# A nanobody against an Ignicoccus winged helix domain

The target is a winged helix DNA-binding domain-containing protein from the archaeon Ignicoccus, and the sequence used may represent just one domain. The binder is a 124-residue nanobody, numbered sequentially rather than by an antibody scheme.

Target: MAILLYLAAKGEVKFKTLCKDLKLTPGNAWSHLEKLQREGLIEMKRELPITGSKVSVRLTKKGYERADEILKVISELSNLRYLLSGALEGSEGSEGD

Starting nanobody: QVQLVESGGGSVQAGGSLRLSCAASGSVLSTFDMAWFRQAPGKGREGVAVIADRTYYADAVKGRFTISQDNAKNTLYLQMNSLKPEDTAMYYCAAGFPMDDETGIIRLRDFMYWGQGTQVTVSS

Folding the sequences together gives this model.
């Protein structure tokens, strides 16, 4: 979930940048990305390295569709919270627990 | 499906040289950053050399060891010159993504695939 939304916002990113931004260990991130790739939601590409290897990641068309579905659910939940805050909080300064 | 197999270990006198090889399966060398680690008897596994965005070495081997790779042959190498008895250890090939901030510290947790190791013994 978080990886799909991150990629929807960022586009194509280096694997190491994704790990840093999402605060994931390389092993954890790699395991998640392999799963997402098997589901057809992302692609991983090699760049031509001077030394070592470099991997970049982006959403597929199916991946963008899945991210859009998630965002619609978030938007619906955000709207529900807005409606509930308007119904429950008549004045400023109320504190929720 | 990731396989890493080390070879080239053996016994050598101090001051001698050895070249270790790590045969990697599939697209490992083009996908991952590569490293050599070593473990002496009764000690923890420690980093030796990394080939990534840049190449770097543990202080103890700097100037004596050279890491390299041949992507066409799917093989990682460690050229070890001026060997010392304290270089005696099991040497491991590793694949991963070192995430450190340019300090040159080689961390085990950044590497997710490992070979079985090849023994290097340096006699005085």
């Amino acid at each position: 979930m978080a990886i799909l939304l991150y990629l929807a916002a960022k586009g194509e990113v280096k694997f190491k940048t994704l790990c840093k931004d999402l605060k994931l260990t390389p092993g954890n991130a790699w395991s998640h990305l392999e799963k997402l790739q098997r589901e057809g939601l992302i692609e991983m590409k090699r760049e031509l390295p001077i030394t070592g290897s470099k991997v970049s990641v982006r959403l597929t068309k199916k991946g963008y569709e899945r991210a859009d579905e998630i965002l619609k659910v978030i938007s619906e939940l955000s709207n529900l919270r807005y409606l509930l805050s308007g119904a429950l909080e008549g004045s400023e300064g109320s504190e929720g627990d | 499906q990731v396989q890493l197999v080390e070879s080239g270990g053996g016994s050598v006198q101090a001051g001698g040289s050895l070249r270790l090889s790590c045969a990697a399966s599939g697209s490992v060398l083009s996908t991952f950053d590569m490293a050599w680690f070593r473990q002496a008897p009764g000690k923890g596994r420690e980093g030796v050399a990394v080939i990534a965005d840049r190449t770097y070495y543990a202080d103890a081997v700097k100037g004596r060891f050279t890491i390299s790779q041949d992507n066409a042959k799917n093989t990682l190498y460690l050229q070890m010159n001026s060997l010392k008895p304290e270089d005696t250890a099991m040497y491991y090939c590793a694949a991963g993504f070192p995430m450190d901030d340019e300090t040159g510290i080689i961390r085990l947790r950044d590497f997710m695939y490992w070979g079985q190791g090849t023994q290097v013994t340096v006699s005085s």

The site spans the target's helical residues F15, K16, P26, G27 and W30, strand residues R46 and V55, and the T51–S53 loop. All structures and effects on binding here are computational predictions, not measurements. Each step mutated the best design so far, called the template, and its mutations were carried forward only if predicted binding improved.

## The loops around target K16 and P26

Step 1 combined D33T and D110W. In CDR1, D33 had formed a salt bridge with target K16 and a backbone hydrogen bond to target S53; in CDR3, D110 had grazed target P26. The template was predicted to be by far the better binder. The variant had no reliable pose, leaving the cost of either lost carboxylate unclear.

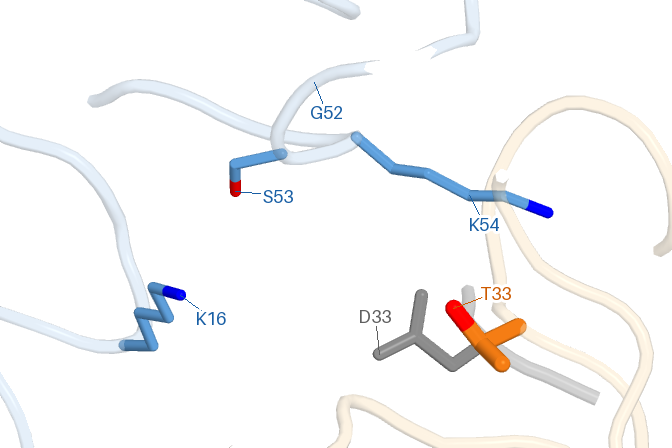
D33T beside target K16 and G52–K54, with the old side chain gray, the new one orange and target residues blue. Dashes in these pictures mark polar contacts in a single prediction; the discussion ignores those that don't recur across predictions.

Step 2 paired A52I in CDR2 with D110Q. A52 had lightly touched target T51 and G52, and D110 target P26. The computed result was a large loss of binding, with no dependable pose. Isoleucine may have crowded the target loop, although D110, replaced in both steps so far, could have mattered instead.

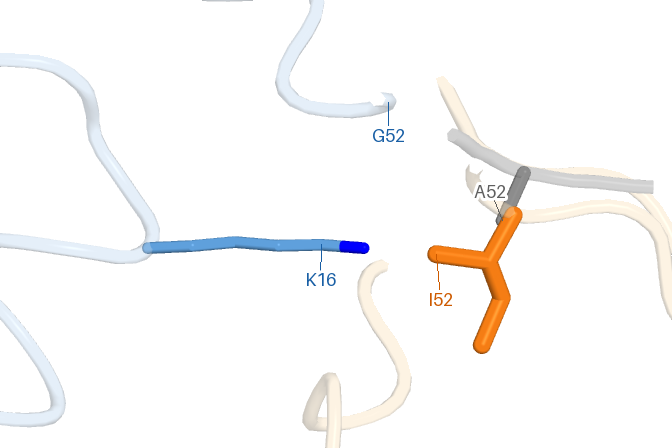
A52I near target K16 and G52.

Step 3 made T31L and F97W. T31 in CDR1 had rested on target W30 and formed a backbone hydrogen bond to target S53, while F97 in CDR3 lay against target F15, K16, P26, W30 and V55. The modelled complex showed impaired binding and an uncertain pose. Tryptophan may have been too large for so enclosed a position, though T31L could have contributed.

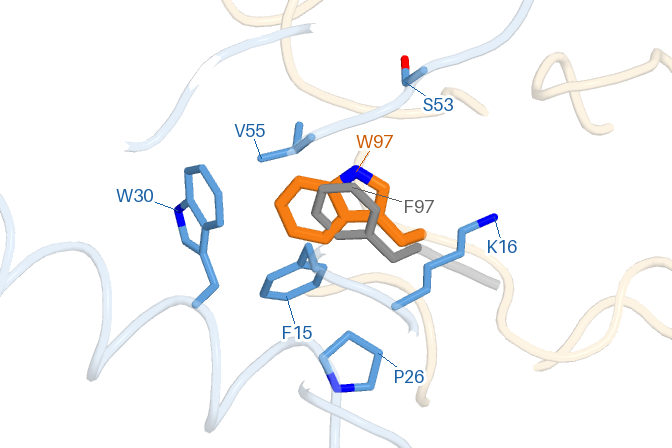
F97W among target F15, K16, P26, W30 and V55.

Step 4 introduced R54H and M99R. R54 in CDR2 had no consistent target contact, whereas M99 in CDR3 lay against target K16 and P26. Of the two designs, the template was the better predicted binder, and the variant could not be placed confidently. A flexible, nonpolar methionine may suit this surface better than a positive charge beside lysine.

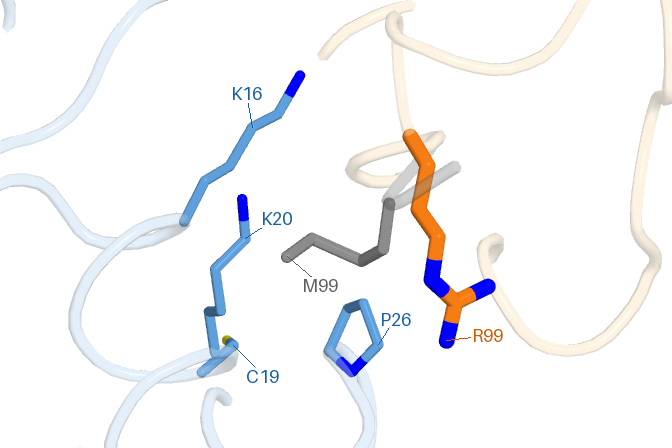
M99R with target K16, C19, K20 and P26.

Step 5 made D33S and F97E, replacing the salt bridge partner of target K16 and the ring beside target F15 and W30. Computed binding was about level with the template. S33 only brushed target K54, while E97 still packed against target F15, K16 and P26. T31 lost its hydrogen bond to target S53, but binder F32 and D53 gained bonds to target K54 and G52, respectively. These may have compensated; neither original side chain appeared indispensable.

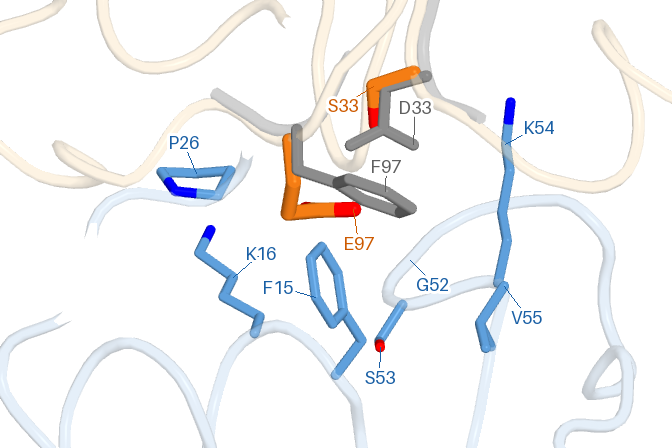
F97E and D33S with target F15, K16, P26 and G52–V55.

## The faces of the target helices

Step 6 combined L29H and Y113N. L29 in CDR1 had no regular partner, and Y113 in CDR3 had grazed target W30 and E34. Predicted binding was essentially unchanged. H29 skimmed target K54 and N113 made no lasting contact, suggesting that both positions were peripheral.

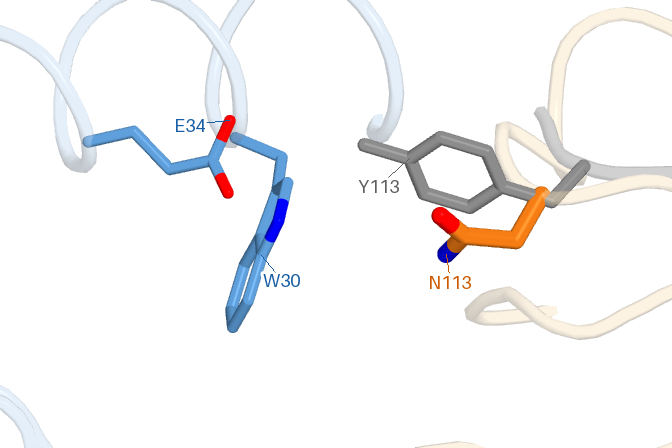
Y113N near target W30 and E34.

Step 7 tried R54T, at a position without steady contact, and M99Y, at the residue lying on target K16 and P26. The prediction favored the template, and the variant's pose was unresolved. A rigid ring may fit less readily than methionine, but because both M99 variants also replaced R54, the effects could not be separated.

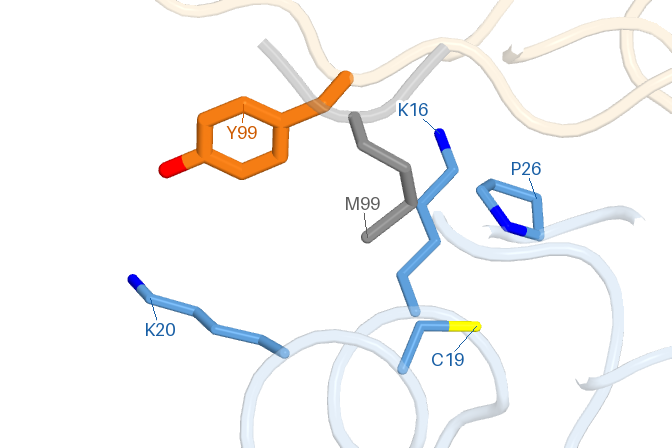
M99Y with target K16, C19, K20 and P26.

Step 8 made S30E and M112Y. S30 in CDR1 had brushed target R46 and S53, while M112 in CDR3 covered target P26, G27 and W30. The outcome was a large predicted loss, without a trustworthy pose. Tyrosine's hydroxyl may have been poorly accommodated on this largely nonpolar patch.

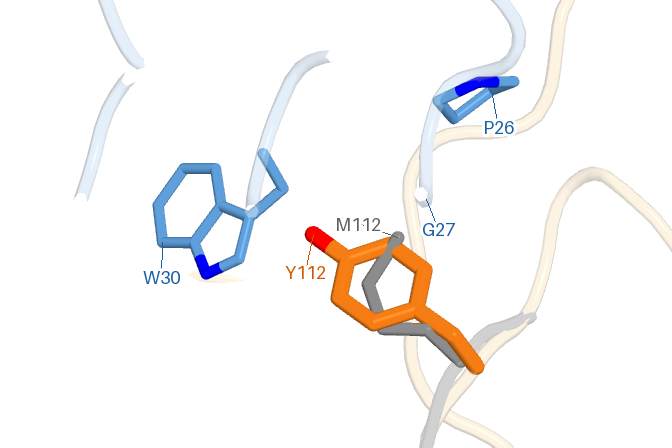
M112Y against target P26, G27 and W30.

Step 9 paired F32W with D53Y. F32 in CDR1 had packed against target W30 and formed a backbone hydrogen bond to target S53; D53 in CDR2 had a salt bridge to target K16. Modelled binding was impaired, and no clear pose emerged. Added bulk or the lost charge pair could have been responsible.

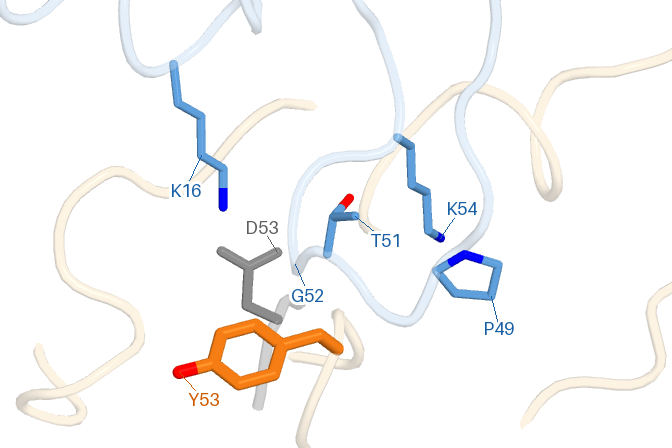
D53Y with target K16, P49, T51, G52 and K54.

Step 10 introduced S30D and P98L. S30 had lightly touched target R46 and S53, and P98 in CDR3 target K16. The variant was predicted to bind far better and became the template. D30 still only grazed target R46, but L98 formed a backbone hydrogen bond to target K16, and binder D101 gained a salt bridge with that lysine. Removing proline's constraint may have let CDR3 settle around it, though neither mutation was tested alone.

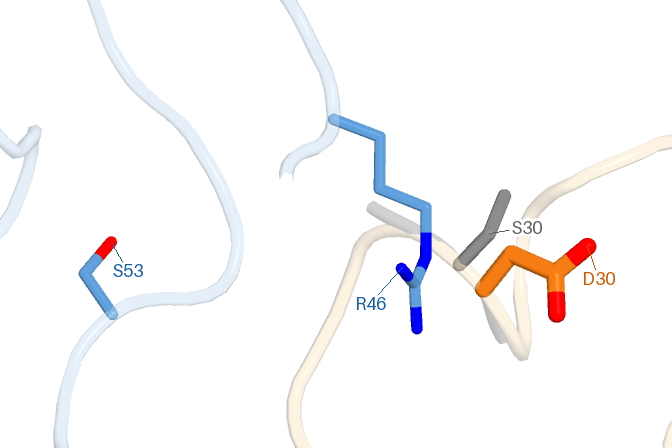
S30D near target R46 and S53.

Step 11 made D33Y and F97Y in this new template. D33 had paired with target K16, and F97 had contacted target F15, K16, P26, W30 and V55. The result was a loss of predicted binding. Y33 hydrogen-bonded to the backbone of target G52 and S53, and Y97 to that of target K54 and V55, but Y97 no longer packed against target K16 or W30. The new bonds apparently did not repay the lost packing and salt bridge.

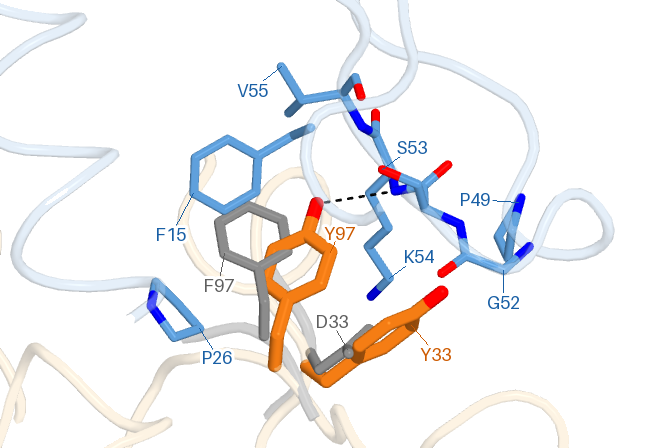
F97Y and D33Y with target F15, P26 and G52–V55.

## The rim and the W30 patch

Step 12 combined L29V and R109M. L29 had lacked a steady contact, and R109 in CDR3 had grazed target T25 and P26. The modelled complex bound about as well as before. V29 brushed target K54 and M109 packed against target T25, additions probably too marginal to matter.

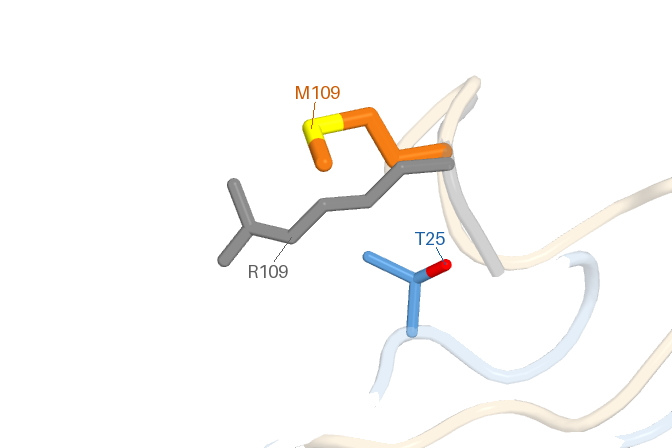
R109M beside target T25.

Step 13 made D101E and M112F, both in CDR3. D101 had a salt bridge to target K16, and M112 lay over target P26, G27 and W30. The variant was the better predicted binder and became the template. E101 kept the salt bridge and also packed against the lysine, F112 covered the same patch as methionine, and F32 regained its backbone hydrogen bond to target S53. Glutamate's longer reach, phenylalanine's flat nonpolar face, or both may explain the gain.

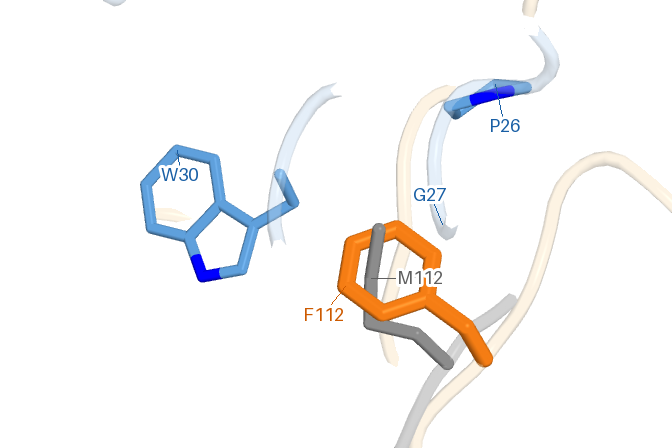
M112F against target P26, G27 and W30.

Step 14 tried I51T and Y113H. I51 in CDR2 had skimmed target T51 and G52, and Y113 by now rested on target W30. Computed binding was on a par with the template. Neither new residue held a steady contact, so the lost interactions probably contributed little.

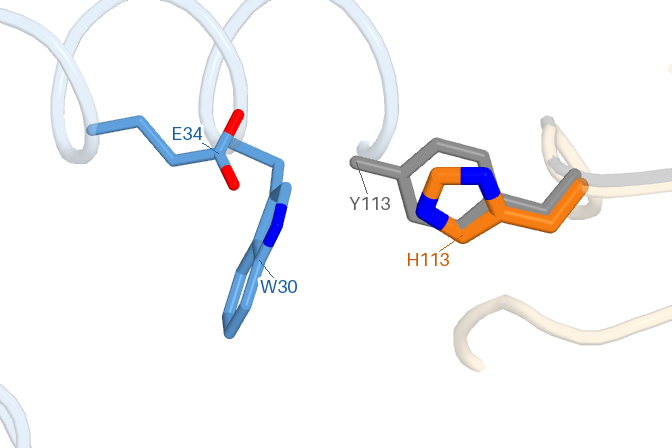
Y113H near target W30 and E34.

## CDR1 and its neighbors across the site

Step 15 made S27T and D30E in CDR1. Both old residues had grazed target R46, and D30 also target S53. Predicted binding stayed about the same. T27 packed against and hydrogen-bonded to target R46, and E30 brushed target R46 and K54, but F32 lost its bond to target S53, perhaps offsetting the new contacts.

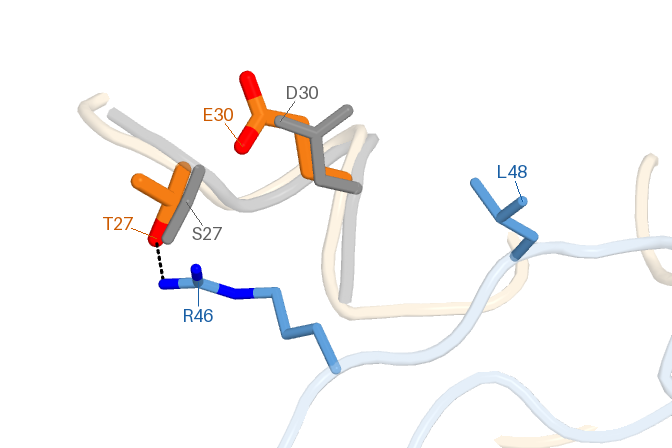
D30E and S27T with target R46 and L48.

Step 16 paired F32L with F112Y. Both phenylalanines had packed against target W30, with F112 also covering target P26 and G27. The template was overwhelmingly the better predicted binder, and the variant lacked a credible pose. Tyrosine at 112 had now accompanied two large losses, consistent with an unwelcome hydroxyl, although removing the F32 ring may also have hurt.

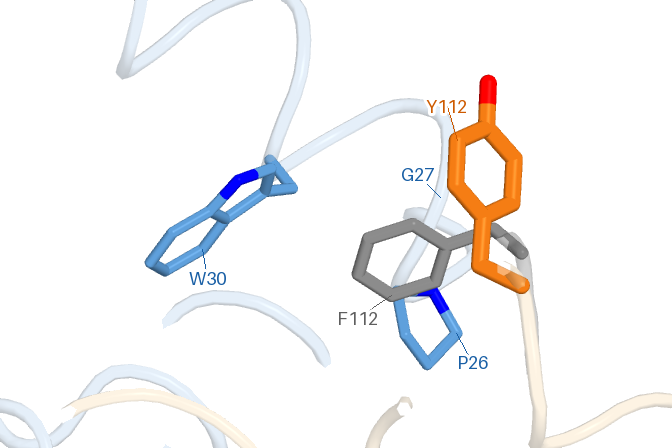
F112Y against target P26, G27 and W30.

Step 17 combined F32Y and A52R. F32 had contacted target W30 and S53, and A52 had shared a hydrogen bond with target G52, backbone to backbone. The result was a large drop in predicted binding. Y32 hydrogen-bonded to target W30 and R52 to target G52, but the pose shifted. D33 switched its salt bridge from target K16 to K54, F97 left target K16, and T31 lost its bond to target S53. The larger side chains may have pushed the nanobody out of register.

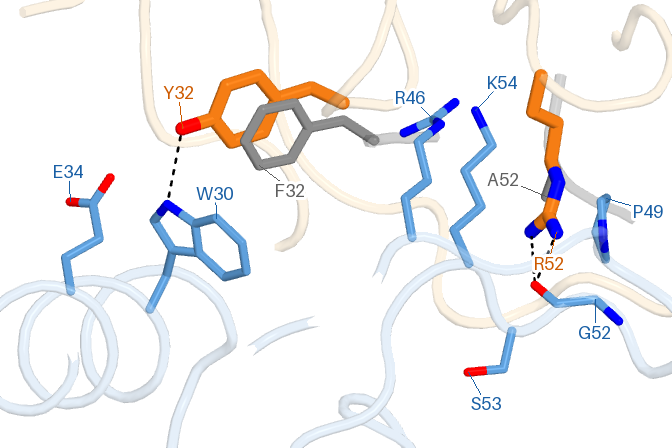
F32Y and A52R with target W30, E34, R46, P49 and G52–K54.

## What the target wants

The best design came from step 13 and carried S30D, P98L, D101E and M112F. It was predicted to bind far better than the starting nanobody, with moderate confidence in the modelled interface.

Final nanobody: QVQLVESGGGSVQAGGSLRLSCAASGSVLDTFDMAWFRQAPGKGREGVAVIADRTYYADAVKGRFTISQDNAKNTLYLQMNSLKPEDTAMYYCAAGFLMDEETGIIRLRDFFYWGQGTQVTVSS

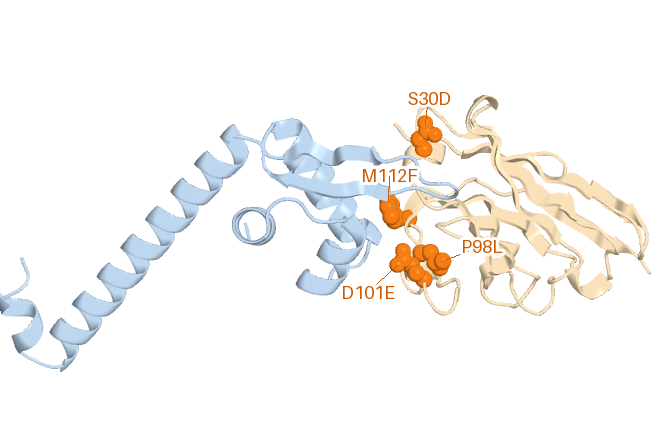
The final complex, with the target pale blue, the binder pale orange and side chains that differ from the start as orange spheres.

The predictions favor surrounding target K16 with acidic side chains at binder positions 33 and 101, a backbone hydrogen bond from a non-proline residue at 98, and flexible nonpolar packing from M99. They favor phenylalanines at 32, 97 and 112 around target W30, with the last two also covering target P26, although D33S with F97E was tolerated. Along the target's loop, they favor a small residue at binder position 52 and backbone hydrogen bonds from T31 and F32 to target S53. Binder positions 27, 29, 51, 109 and 113 appeared permissive.

Since mutations came in pairs, the cautions are inferences. The predictions disfavor tyrosine at 112, larger rings at 97, bulk at 52, and the replacements tried at 32, 54, 99 and 110. Above all, they discourage trading the contacts around target K16 and W30 for extra hydrogen bonds elsewhere.